# Designing a minibinder against a DUF4304 protein

The target is a DUF4304 domain-containing protein from Bacillota.

Target sequence: MIQNIFKRIVNEIYIEYFKPNGWKKQGLNYRLFDDSGLGRIINFQKSKWSDNTNIEFYINYGVYMEVGDCIANKSFKEYECQFRDRTKAYNGMYLVNENTNYEKLKNEVIRALKEANILFDKITNKQVFIKMILSGTLQKETEIPVMHYHTCKLLADMGYYKEIYEYVKTRDGQYFNLLTEEIEKII

The starting design is a 64-residue minibinder with three helices: MDIYEILSEFGINVDSSIDDDELIEILKKILKKLEEEIDSASEKLKKVMLESIKEIKKEIKKLE

Predicted complex (target, then binder):
Amino acid sequence: MIQNIFKRIVNEIYIEYFKPNGWKKQGLNYRLFDDSGLGRIINFQKSKWSDNTNIEFYINYGVYMEVGDCIANKSFKEYECQFRDRTKAYNGMYLVNENTNYEKLKNEVIRALKEANILFDKITNKQVFIKMILSGTLQKETEIPVMHYHTCKLLADMGYYKEIYEYVKTRDGQYFNLLTEEIEKII
Amino acid sequence: MDIYEILSEFGINVDSSIDDDELIEILKKILKKLEEEIDSASEKLKKVMLESIKEIKKEIKKLE
Repeated sequence: MIQNIFKRIVNEIYIEYFKPNGWKKQGLNYRLFDDSGLGRIINFQKSKWSDNTNIEFYINYGVYMEVGDCIANKSFKEYECQFRDRTKAYNGMYLVNENTNYEKLKNEVIRALKEANILFDKITNKQVFIKMILSGTLQKETEIPVMHYHTCKLLADMGYYKEIYEYVKTRDGQYFNLLTEEIEKII
Repeated sequence: MDIYEILSEFGINVDSSIDDDELIEILKKILKKLEEEIDSASEKLKKVMLESIKEIKKEIKKLE
């Protein structure tokens, strides 16, 4: 019963929003690809505390890039994105149970999608994305670290080693220390 | 170096709500990437990557 309500909401949102707007579905992952050089993802994450009487879920979203001009990995995961955030639910999560008002919950999900799209509209292409990362303005949009090691390594591989050097040099960690050494050999 | 430090270095912030099967999937993906990249890494980087690989394999076994 409760699983059918969750599946119905997700399916209605797919038909009414994702599919008409060109998003590709893979399970609970929805990805948008265009000529911007970016991948965009929205992910419905069920909590492990969900059961037959209560489903708890989150809506995660992210922006993904690769070294090349096009996205080769068409199945990238939300946790692989350089930018990641979670939509602001009423109390931090969405809930489906016997007391759920279906239309109210669906409207809350639609509002979460609008929240994600406001951010996607700001990040129009790969060059804008990189500039927002390097300036630190993107980090203000999320509590999740943007310039972690993997992002910094990706930027270095794109040739942004001078732009990231002072930041990378000040970071703690074995991977950051080695990246610092790598950059120093170039500059 | 513990598993949470490794995850943080790769930009993966997990919370207690994550399902064990999903965490295993994430760990296996990172493991595959490390194993693909290790042969071309410098000797210093190889050492850090081997430590990460060992810790990831240990955590996967614990969760399975």

The binding site on the target has three regions. One combines the rings of Y149, H150 and Y175 with Q174, L178 and E181. Another is a surface of strands and loops that includes Q45, K48, W49, R84, R86 and I144. The third offers Y79 beside the charges of K77 and E80.

All structures and binding outcomes here come from computation, and none has been measured. Each mutant carries substitutions in the binder and is compared with the baseline, the best design up to that point.

## D15W/K33E

D15W/K33E is predicted to be binding-neutral. In the binder's loop, D15 forms a salt bridge with target R86, whereas tryptophan lies against target Q45, N60, R86 and I144. On helix 2, binder K33 hydrogen-bonds to target H150, and glutamate gives up that bond while bringing a negative charge near target E80.

The new packing may offset the polar losses, but the two effects cannot be separated. The starting design remains the baseline.

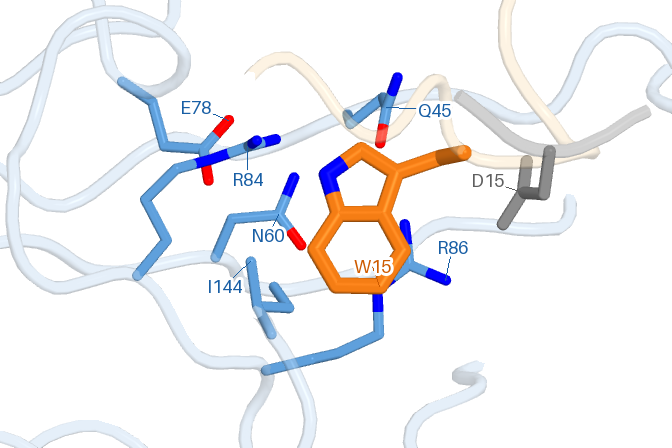
D15W is shown with the old side chain in gray, the new one in orange, and target Q45, N60, E78, R84, R86 and I144 in blue. Dashes in these pictures mark polar contacts in a single prediction; the text goes by what most predictions agree on, which may be fewer bonds.

## E51L

The predicted change in binding for E51L is essentially none. Binder E51, on helix 3, only grazes target Q174, and leucine does the same. Elsewhere, binder F10 loses contact with target Y175. Position 51 probably lies too far toward the rim for a hydrophobic side chain to bury useful surface, and the substitution is dropped.

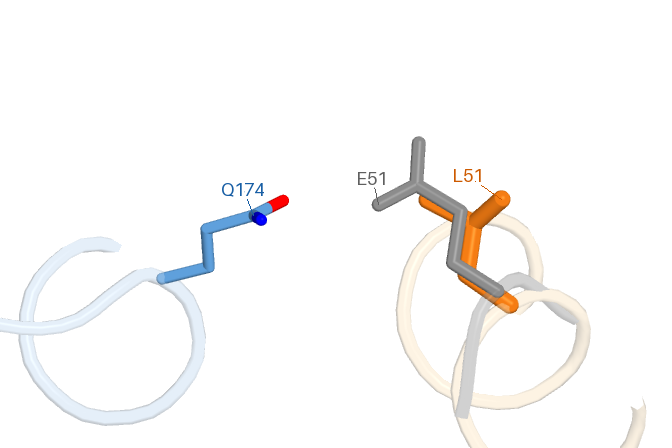
E51L is shown beside target Q174.

## S52M

For S52M, predicted binding to the target is far lower. Binder S52, on helix 3, hydrogen-bonds to target Y175. The methionine mutant cannot be placed reliably on the target, so there are no new contacts to inspect.

A plausible reading is that serine fits a tight space beside the tyrosine, where methionine would add bulk and remove the bonding hydroxyl. S52 stays.

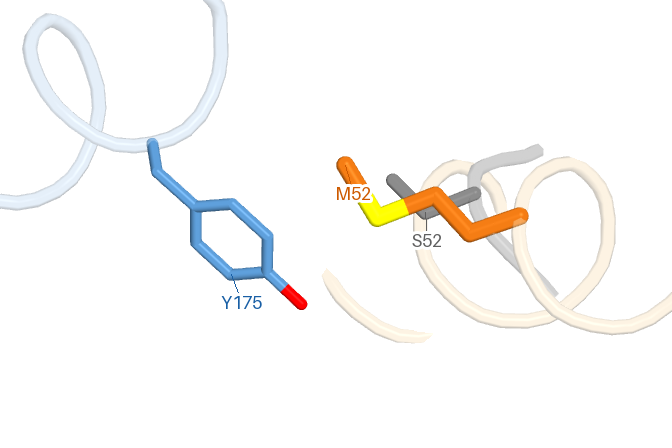
S52M is shown with target Y175.

## D19T

The D19T mutant is expected to bind the target more avidly than the baseline. Aspartate at this loop position hardly reaches target K48, while threonine rests against it. On helix 1, binder E9 also gains contact with target G173 and hydrogen bonds to the backbone of target Q174 and Y175.

Notice that an acid near a lysine need not form a salt bridge. Threonine's methyl group may suit the lysine's hydrocarbon stem better, though the gain could also come through E9. D19T enters the baseline.

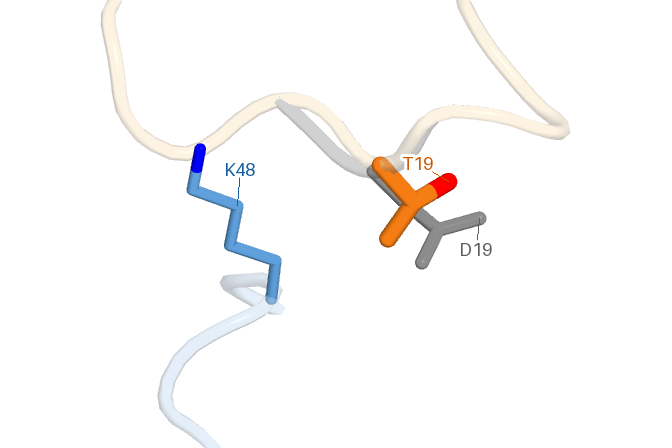
D19T is shown next to target K48.

## S16D

In the prediction, S16D appears to have no effect on binding. Binder residue 16, in the loop, hydrogen-bonds to target K48 through its own backbone, both as serine and as aspartate. Such a bond requires no particular side chain, which probably explains the indifference. The baseline keeps serine.

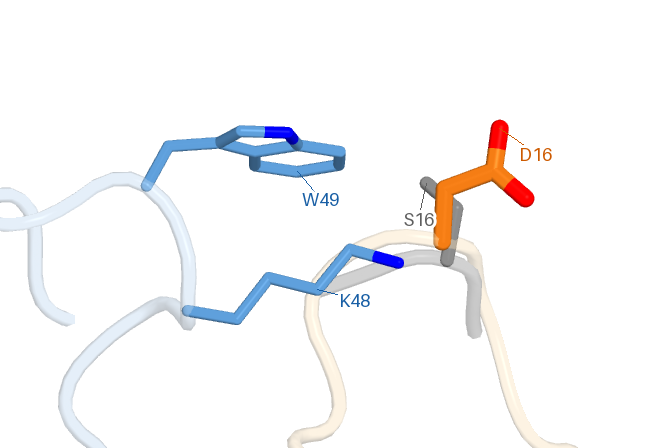
S16D is shown with target K48 and W49.

## F10E/E25D

F10E/E25D is a large predicted loss for binding. In the baseline, F10 on binder helix 1 leans on target Y175, and E25 on helix 2 forms a salt bridge with target K77. The mutant yields no trustworthy bound arrangement.

Glutamate at position 10 would put a charge against an aromatic surface, and the shorter aspartate at 25 might fall short of the lysine. Either or both could be responsible, and neither is kept.

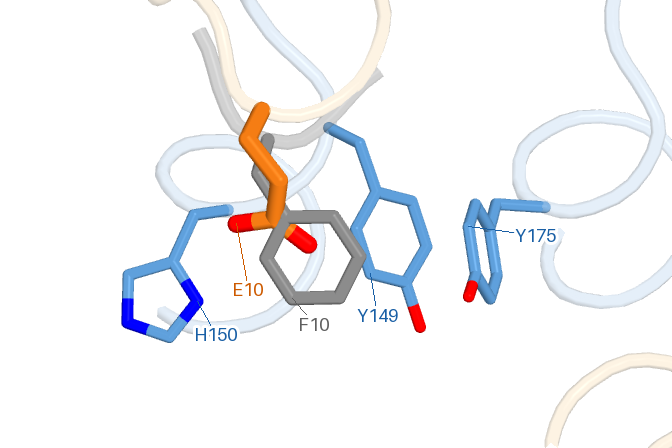
F10E is shown with target Y149, H150 and Y175.

## S16V

For S16V, the computed change in binding is negligible. Valine preserves the binder loop's backbone hydrogen bond to target K48 and adds contact with target W49. A nonpolar group beside tryptophan is reasonable chemistry, but an added contact does not always improve a design. The baseline is unchanged.

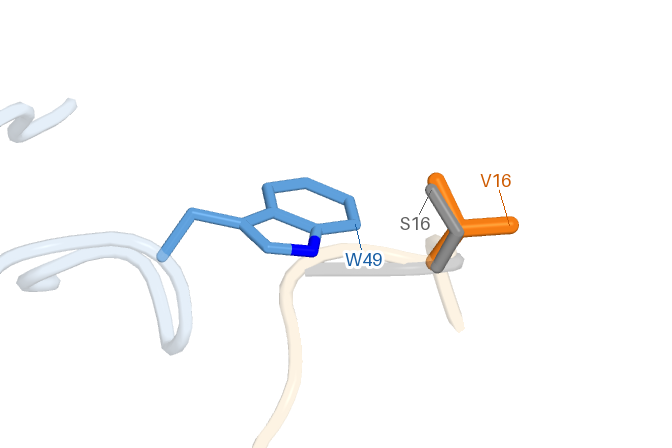
S16V is shown beside target W49.

## D15S

With D15S, modelled binding to the target is lower. The binder loop loses its salt bridge to target R86, and serine only brushes target Q45. Binder E9 also loses its contacts with target G173 and the backbone of Q174 and Y175.

Compare the earlier tryptophan, which replaced the salt bridge with broad packing. Losing the bridge seems costly when nothing else compensates. D15 is retained.

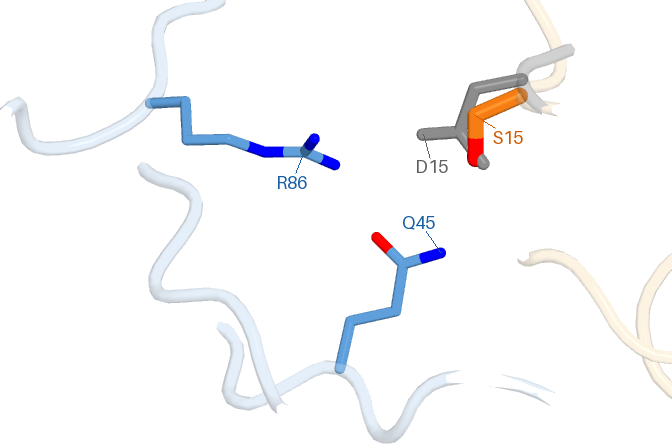
D15S is shown with target Q45 and R86.

## N13E/T19W

The N13E/T19W mutant is predicted to bind less avidly than the baseline. Binder loop residue 13 stays at the fringe of target R84, I144 and P145. At position 19, tryptophan keeps threonine's contact with target K48, reaches target S47 and hydrogen-bonds to the backbone of target K46.

These contacts look richer and do not explain the loss. Both substitutions are discarded.

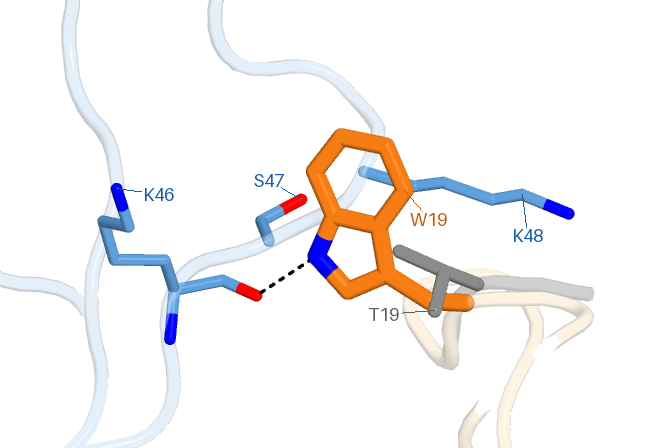
T19W is shown with target K46, S47 and K48.

## I30Q

I30Q appears to leave predicted binding unchanged. Binder I30, on helix 2, has no consistent partner, and glutamine only just reaches target H150. Binder F10 gains packing with target Y149 and H150, as binder M49 does with target Y175. Meanwhile, binder M1 leaves Y175 and binder K33 loses its hydrogen bond to H150. The gains and losses may cancel, and the baseline stands.

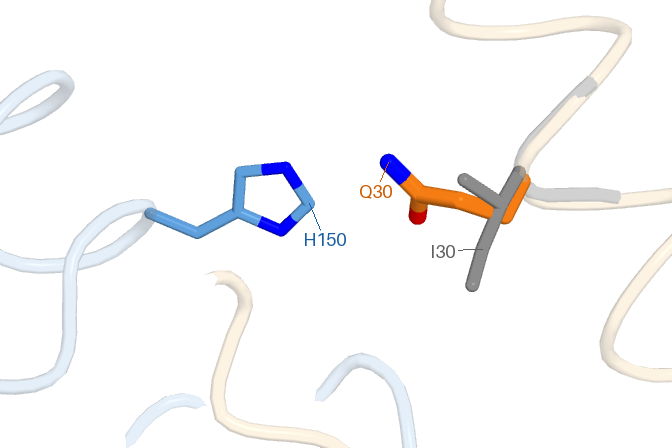
I30Q is shown near target H150.

## E9K/D15S

E9K/D15S is computed to be binding-neutral. On helix 1, binder E9 hydrogen-bonds to the backbone of target Q174 and Y175 and shares a backbone-to-backbone bond with target Y149. Lysine merely rests against the two tyrosines. In the loop, serine again forfeits the salt bridge to target R86.

The binder shifts, and its E5 takes over the contacts with target G173 and the Q174 and Y175 backbone. Binder F10, G11 and S16 lose interactions with target Y175, R84 and K48, respectively. The rearrangement may explain why D15S is tolerated here, and the arrival of another glutamate suggests that this stretch of target backbone favors a carboxylate. Neither substitution is carried forward.

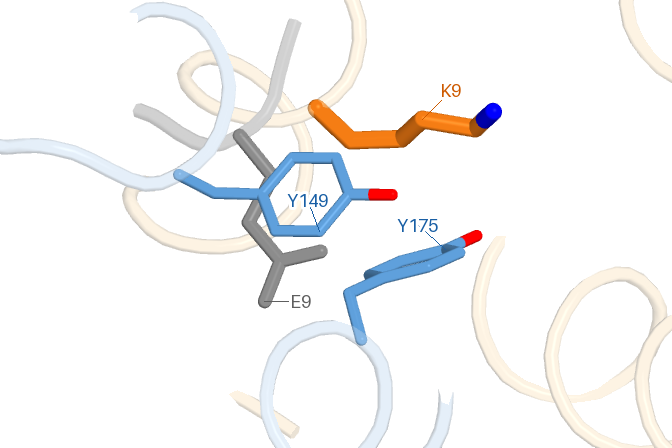
E9K is shown with target Y149 and Y175, with the old binder laid onto the new pose.

## F10L

The predicted change in binding for F10L is an increase. Phenylalanine on binder helix 1 contacts target Y175, whereas leucine nestles among target Y149, H150 and Y175. Neighboring binder E9 adds packing with target F176 and a hydrogen bond to its backbone. Binder M1 loses contact with target Q174 and Y175, and binder G11 loses its backbone bond to target R84.

A smaller, branched side chain may fit between these rings better than a flat phenyl group while staying hydrophobic. F10L joins D19T in the baseline.

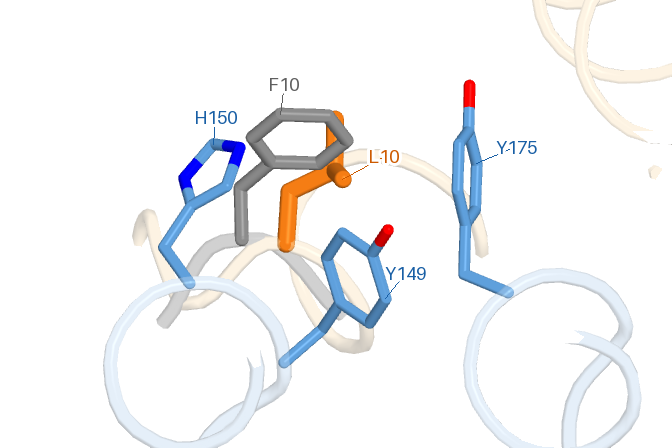
F10L is shown among target Y149, H150 and Y175.

## E22L/I30Q

For E22L/I30Q, predicted binding is higher. Neither helix 2 position has a lasting target contact beforehand. Now binder L22 lies against target Q45, and binder Q30 both contacts and hydrogen-bonds to target H150.

Binder L10 gains a backbone hydrogen bond to target H148, binder E25 bonds to target Y79, and binder N13 meets target I144. Some interactions disappear, namely the packing of binder I12 and K29 against target Y79 and E80, and the bond from binder S17 to target Q45.

I30Q alone was neutral in the earlier prediction, which hints at a role for L22. That baseline still had F10, however, so the credit belongs to the pair. Both are carried forward.

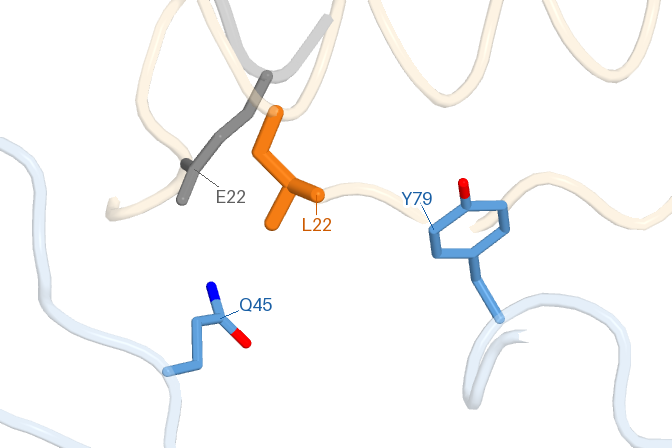
E22L is shown with target Q45 and Y79.

## N13E/S16D

The N13E/S16D mutant is expected to bind much as the baseline does. In the binder loop, E13 keeps the contact with target I144, adds target P145 and bonds through its backbone to target R84. Binder D16 retains the backbone bond to target K48 and touches target W49.

Binder G11, I12 and K33 also gain contacts, but binder E9 loses its hold on target Y149 and Y175, perhaps balancing the account. The tolerance of E13 here suggests, without proving, that tryptophan caused the N13E/T19W loss. The pair is not adopted.

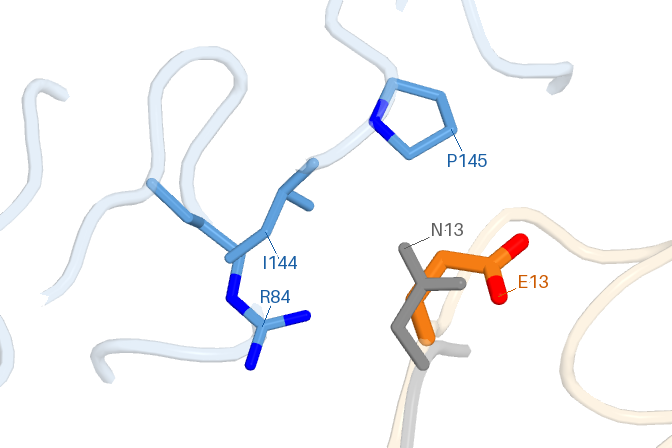
N13E is shown with target R84, I144 and P145.

## S16D on the current baseline

S16D alone again appears to have no effect on modelled binding. The loop's backbone bond to target K48 persists, while binder N13 slips away from target I144. This agrees with a mainly backbone role for position 16, and serine stays.

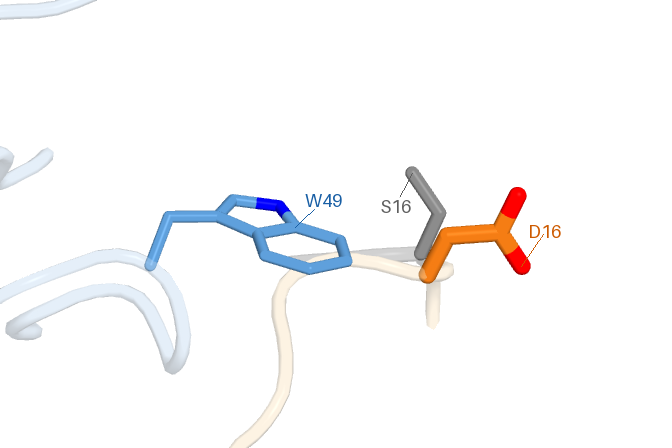
S16D is shown beside target W49.

## The resulting design

The best design is F10L/D19T/E22L/I30Q, which is predicted to bind far better than the starting design and has a confidently modelled interface.

Final sequence: MDIYEILSELGINVDSSITDDLLIEILKKQLKKLEEEIDSASEKLKKVMLESIKEIKKEIKKLE

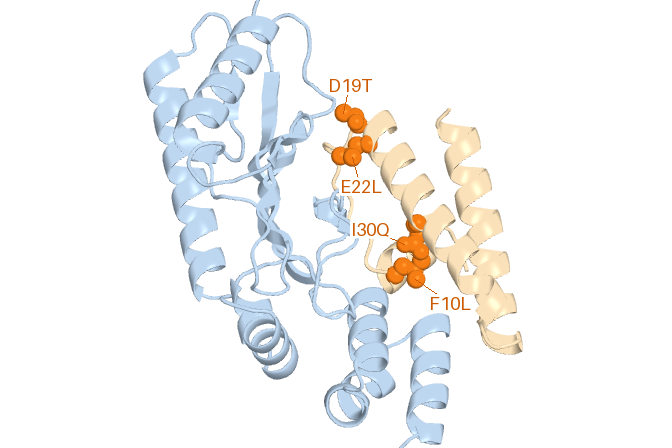
The whole final complex is shown with the target in pale blue, the binder in pale orange, and the side chains that differ from the start as orange spheres.

## What this target wants from a binder

Around target Y149, H150 and Y175, the predictions favor well-fitted hydrophobic packing edged by hydrogen bonds. Binder L10 sits among the rings, while binder L45, V48 and M49 cover Y175. Glutamate at binder position 9 engages the target backbone from Q174 to F176, and a small serine at 52 bonds to Y175. Glutamine at 30 and leucine at 22 are favored together, meeting target H150 and Q45.

In the binder loop, the predictions favor aspartate at 15 opposite target R86 and a compact threonine at 19 against target K48. Binder positions 16 and 17 hold K48 through their backbones. Binder E25, K29 and K44 pair with target K77, E80 and E181, and binder I26 rests on target Y79, although none of these is tested alone.

The predictions argue against methionine at binder position 52 and against removing the acid at 15 without compensation. A charge at 10, a shorter acid at 25 and a bulky ring at 19 are also suspect, on the weaker evidence of double mutants. The side chains tried at 16 and 51 bring no predicted advantage.